Q: The target is a copper chaperone from Chloroflexota, possibly one domain of it, and the binder is a nanobody.

Target sequence: MQKTFTIPTISCNHCLMSIKRELKFVDGVDYIDGHVEAKTVLVSYTSDAALDQARAALAEAGYAPTN

Starting design: QVQLVESGGGSVQAGGSLRLSCAASGNTDKIYKYGWFRQAPGKEREGVAALRVLSGSTYYADSVKGRFTVSLDNAKNTVYLQMNSLKPEDTALYYCAARRRYTLESYLSPSGYNYWGQGTQVTVSA

Structure prediction before any mutation:
């Protein structure tokens, strides 16, 4: 299953690298791709619970998704 | 597996200082957070201080703010608790704890941690 997160606080490639690092700590979620100008990150996920944990981890890191 | 070994406990007079150390070994590459907890006889284990590894953010119980400081030496995988202005009510068995993967649990909640040390005793006399 795949999800595109919209993350308004993305401003550069370092933001994407930070997001990728955060997602490595979340079981059942994998970073696929990111786009600085669109402020989006594509992930794959194994369950709705895993996706919820990814949102929470990203929010805590300052990268809260709007969706 | 993660192993945690605390050291630095002892007896001091009120107003004194101690520094606790917690050496982490094993699969430490995905430790998300460290916490310091304490338990006095007849009381529940309570969160004292915690540290988020990726950002370095720190969290403290209100009873220790301004007196205790948690820090991490990432190169040594060692967490410290600097305890200043110690009071008799700080007397307890102090535990180091760690969590390898992200969880929604509070940084100061014991349920947010799945690895625990054996504890080191801190005794503060009046």

How does this design sit?

A: Structures and binding changes here all come from computation, not from lab measurement. Numbering runs sequentially along each chain, not by an antibody scheme.

The nanobody covers a mostly helical patch. In CDR1, K30 and Y32 rest on target F25, and Y32 hydrogen-bonds to target E60. In CDR2, R52 forms salt bridges with target E22 and E60, while L54 lies against target R21, E22 and F25. In CDR3, R101 pairs with target D27, Y102 meets target F25, A56 and A57, and Y107 engages target E60.

Q: Before I order binder edit L54Q, does it hurt binding?

A: Yes, predicted binding suffers. Leucine nestles against target R21, E22 and F25, whereas the glutamine variant has no reliable placement. A polar amide probably suits that ring and those side-chain stems less well. The start remains the running best.

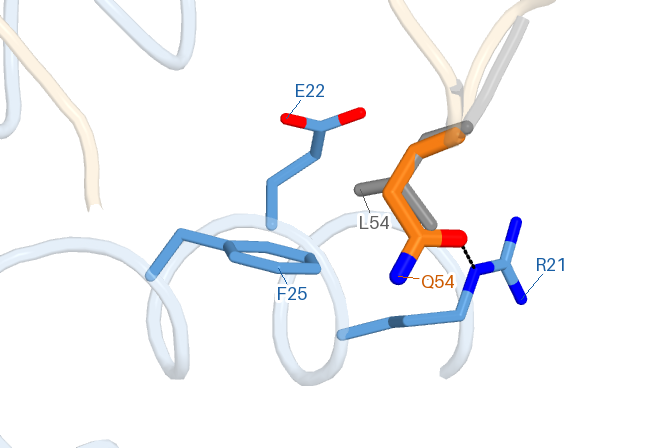
L54Q beside target R21, E22 and F25, with the old side chain gray, the new one orange and target residues blue. Throughout, dashed lines are the polar contacts of just the one model drawn; a bond that most other predictions lack is treated as absent in the text.

Q: Would you expect Y107D to help the binder engage the target?

A: No, it should hinder engagement severely. The CDR3 tyrosine leans on target E60 and hydrogen-bonds to it. Aspartate is shorter and brings negative charge toward a glutamate, which may explain why no convincing complex emerges.

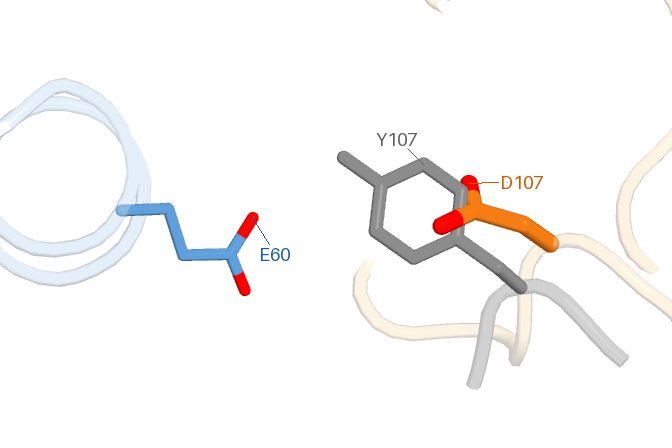
Y107D with target E60.

Q: Is binding better after L104G and N114D together, or not?

A: Not better; it is predicted to be about unchanged. In CDR3, L104 only grazes target A56, and glycine only grazes target Q53. Neither residue at 114 makes a lasting contact, so little seems to be at stake. Neither edit is kept.

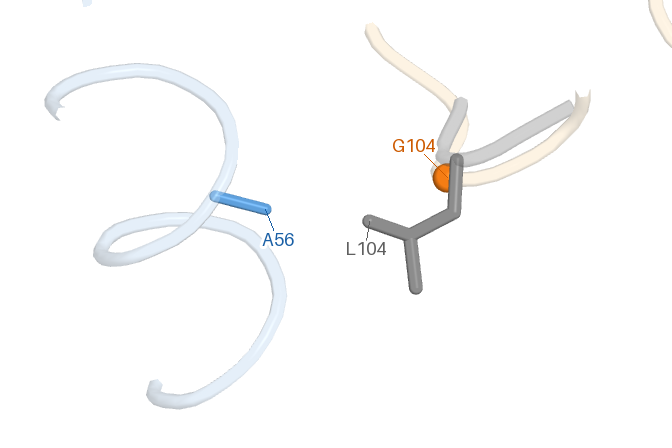
L104G with target A56.

Q: Is the R52Y variant a stronger binder than the running best, or a weaker one?

A: A far weaker one, by prediction. The CDR2 arginine bridges target E22 and E60, and with tyrosine the binding mode becomes uncertain. A neutral ring cannot replace the positive charge that these acids appear to need.

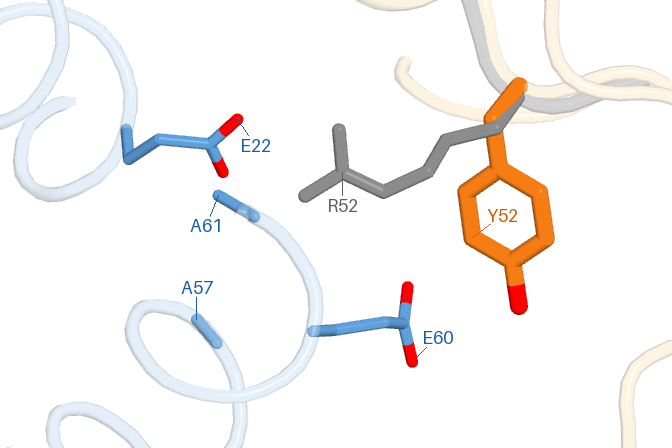
R52Y laid onto the earlier design's pose, with target E22, A57, E60 and A61.

Q: Is the binder worse than the running best after I31L?

A: No, it is expected to bind about the same. Either side chain at this CDR1 position just brushes target F25, so the swap changes little. The starting design stays.

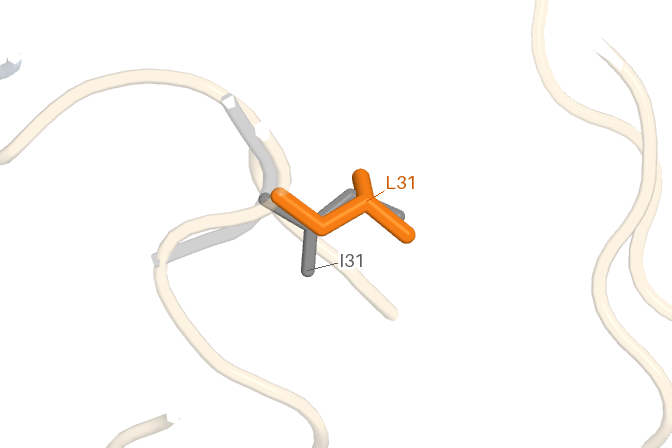
I31L, with no target residue near enough to draw.

Q: Before Y102Q goes on the order sheet, does it hurt binding?

A: Yes, predicted binding suffers badly. In CDR3, Y102 covers target A56 and A57 and makes a backbone-to-backbone hydrogen bond with target F25. The glutamine variant cannot be placed with confidence. It has the same backbone atoms, so the ring probably helps seat the loop.

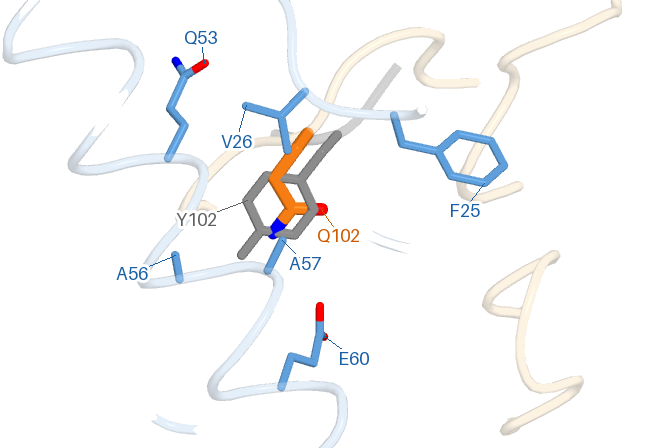
Y102Q among target F25, V26, Q53, A56, A57 and E60.

Q: Would you expect R101K with E105L to help engagement?

A: Yes, the pair should help, and it becomes the running best. In CDR3, K101 keeps the arginine's packing and salt bridge with target D27, while also touching target F25 and hydrogen-bonding to the backbone of target K24. Position 105 has no stable contact before or after. This step alone cannot divide the credit.

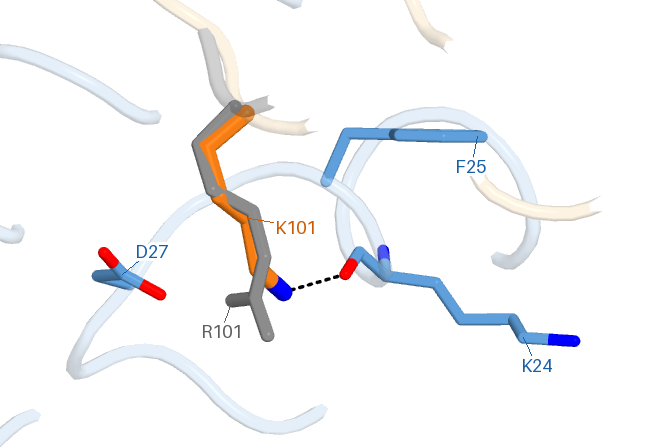
R101K with target K24, F25 and D27.

Q: Is binding better after K101R, with L105 left in place?

A: No, it is predicted to be worse. Arginine holds on to target D27 and the K24 backbone but loses F25, and new contacts from binder Y102 to target F25, Q53 and E60 do not compensate. This isolates a benefit from lysine, perhaps because its slimmer tip fits better. K101 stays.

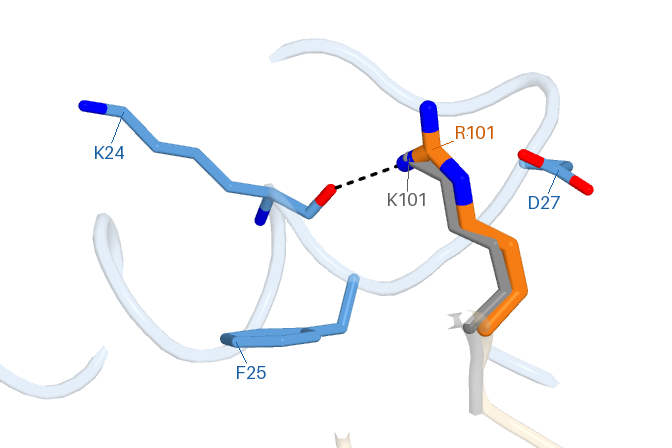
K101R with target K24, F25 and D27.

Q: Which describes the Y32F variant, stronger than the running best or weaker?

A: Much stronger in the prediction, making it the new running best. Both CDR1 rings lie against target F25, and the tyrosine's initial hydrogen bond to target E60 is already absent before this edit. Binder R52 now reaches the backbone of target A57, and Y102 settles against target Q53 and E60. Shedding the hydroxyl may let these neighbors sit more snugly.

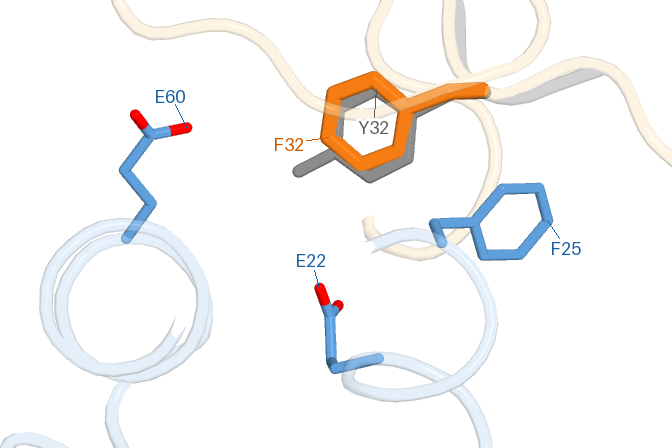
Y32F with target E22, F25 and E60.

Q: Does L104T leave a worse binder than the running best?

A: Yes, it is computed to bind worse. Leucine now rests on target Q53, while threonine only skims Q53 and A56, though binder Y102 gains contact with target F25. Glycine was tolerated in the earlier paired edit, when leucine hardly reached the target, so its bulk may matter only in the present fit. L104 stays.

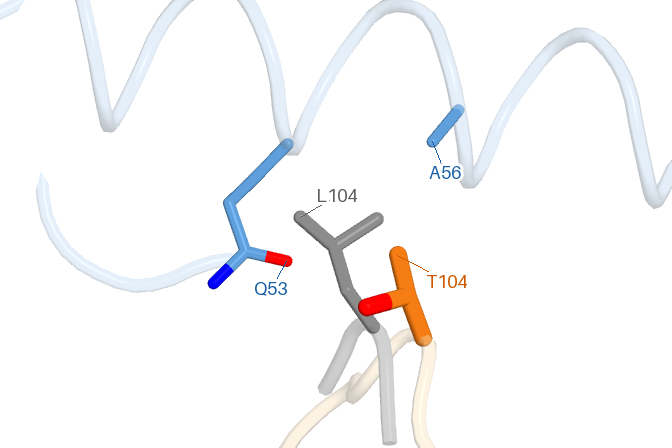
L104T with target Q53 and A56.

Q: Before I order Y107S, will it hurt binding?

A: Yes, predicted binding falls sharply, and no dependable pose remains. Serine retains a hydroxyl but is probably too short to reproduce tyrosine's hydrogen bond and packing with target E60. Charge repulsion therefore need not be the whole explanation for aspartate.

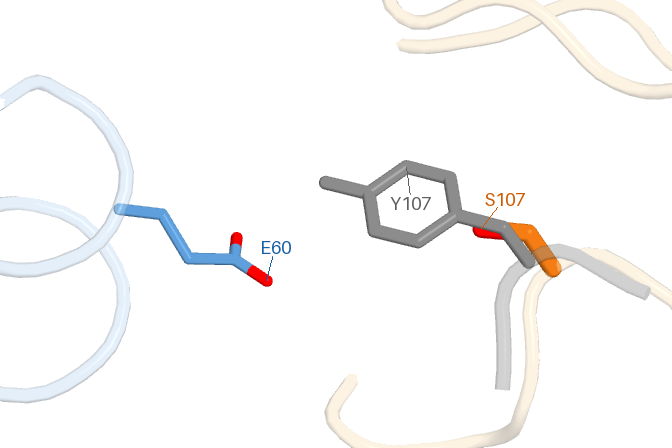
Y107S with target E60.

Q: Should Y102L help the binder engage?

A: No, it should hinder engagement greatly. Besides its backbone bond to target F25, Y102 now spans target Q53, A56, A57 and E60 and hydrogen-bonds to E60. Leucine, like glutamine, leaves the complex poorly defined, suggesting that hydrophobicity alone cannot replace a broad ring with a hydroxyl.

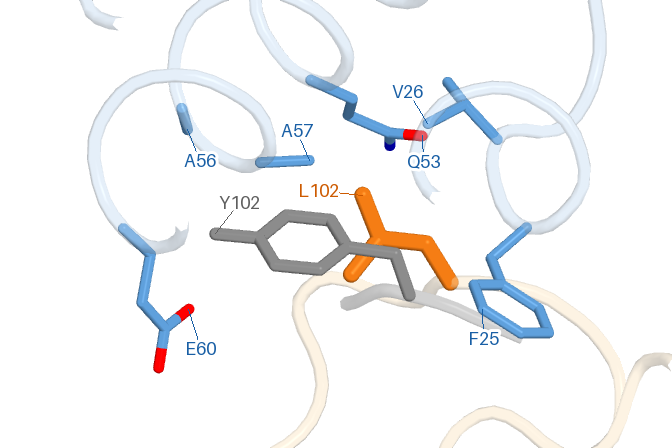
Y102L among target F25, V26, Q53, A56, A57 and E60.

Q: Is binding better after F32V, or not?

A: It is far worse in the prediction. Phenylalanine meets target F25 ring to ring, while the valine variant finds no trustworthy placement. Valine is nonpolar too, but likely too short to fill that space.

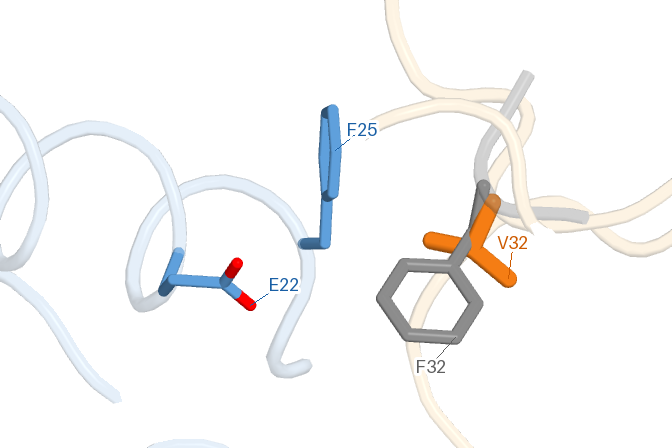
F32V with target E22 and F25.

Q: Is the L54D variant stronger or weaker than the running best?

A: It is predicted to be much weaker, with no clear docking position. Aspartate replaces leucine's nonpolar contact with target R21, E22 and F25 by a charge near E22. Together with glutamine, this points to a preference for a hydrophobic side chain.

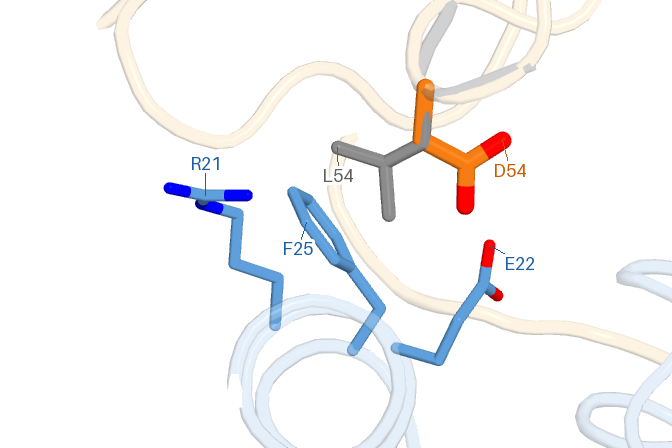
L54D laid onto the earlier design's pose, with target R21, E22 and F25.

Q: Is the binder worse after K30R and K101R together?

A: Yes, it is expected to bind worse. In CDR1, K30 only grazes target F25, whereas R30 puts its positive charge near target K24. R101 keeps the K24 backbone bond, F25 contact and D27 salt bridge but no longer packs against D27; binder Y102 gains contact with target F25 and V26. K101R already hurt alone, so K30R cannot be singled out. Both are dropped.

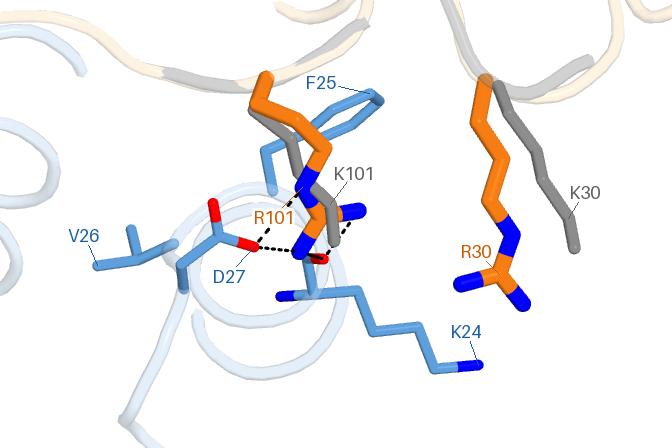
K30R and K101R with target K24, F25, V26 and D27.

Q: Before Y107N goes on order, does it hurt binding?

A: Yes, predicted binding suffers heavily, and the pose is unresolved. Asparagine can donate a hydrogen bond but lacks the reach and flat surface tyrosine offers target E60, a likely shortcoming it shares with serine and aspartate.

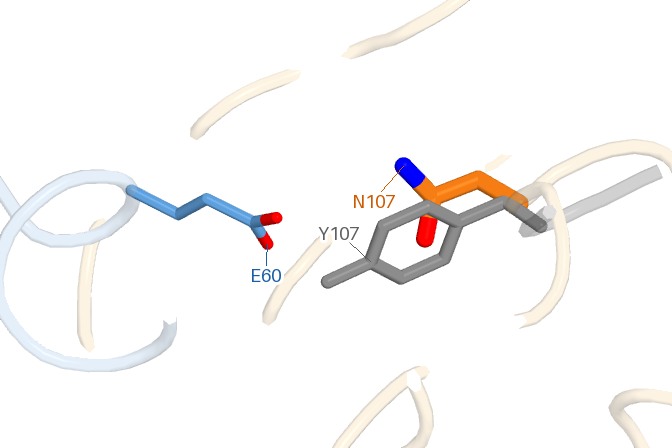
Y107N with target E60.

Q: Would you expect S55T to help engagement?

A: Yes, it should help, and it becomes the running best. The CDR2 serine has no consistent contact, while threonine touches target A61. Its extra methyl group plausibly adds a little nonpolar surface against the alanine.

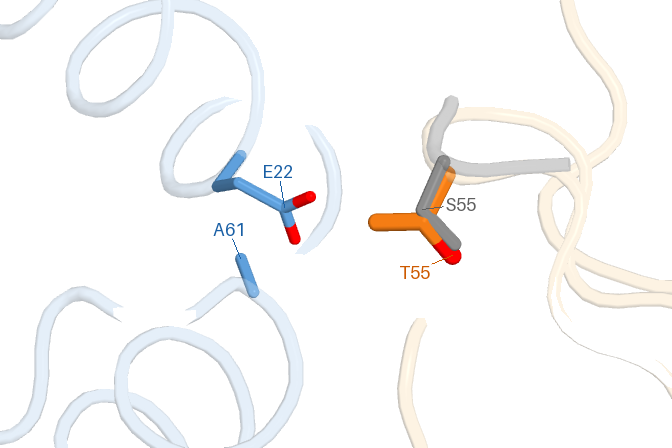
S55T with target E22 and A61.

Q: Is binding better after F32H, or not?

A: Not better; it is predicted to be worse, so F32 stays. Histidine still lies against target F25, so the contacts alone do not explain the drop. Considering tyrosine and valine as well, the site seems to prefer a full-sized ring without polar atoms.

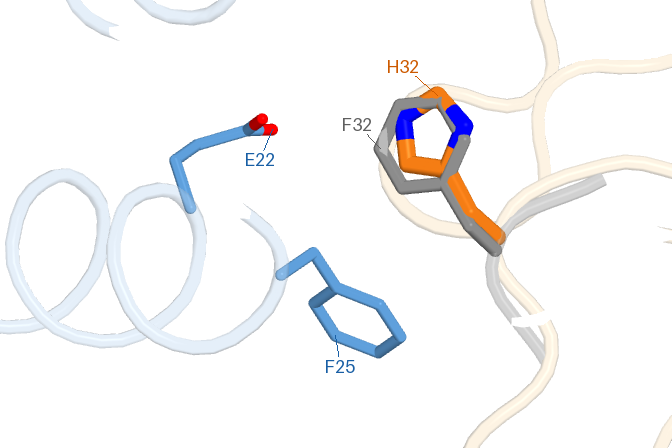
F32H with target E22 and F25.

Q: Which design is best overall?

A: The one carrying Y32F, S55T, R101K and E105L. It is predicted to bind far better than the start, with a confidently modelled interface, although the contribution of E105L remains unclear.

Final design: QVQLVESGGGSVQAGGSLRLSCAASGNTDKIFKYGWFRQAPGKEREGVAALRVLTGSTYYADSVKGRFTVSLDNAKNTVYLQMNSLKPEDTALYYCAARRKYTLLSYLSPSGYNYWGQGTQVTVSA

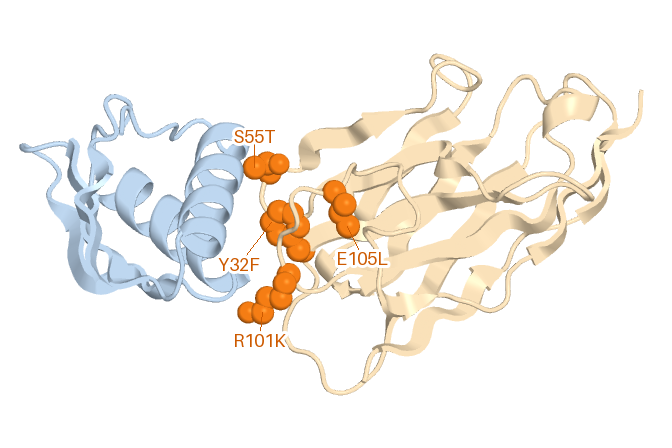
The whole final complex, with the target pale blue, the binder pale orange and side chains that differ from the start as orange spheres.

Q: What does this target want from a binder?

A: The predictions favor nonpolar cover around target F25, from phenylalanine at binder position 32 and leucine at 54. They favor positive charge facing the acids: arginine at 52 for target E22 and E60, and lysine rather than arginine at 101 for target D27 and the K24 backbone. Tyrosines suit 102, lying across the target helix from Q53 to E60, and 107, reaching E60. At the edges, threonine at 55 against target A61 and leucine at 104 against target Q53 add support.

They argue against smaller, nonaromatic replacements at 32, 102 or 107, polar rings at 32, polar or acidic side chains at 54, and giving up the positive charge at 52.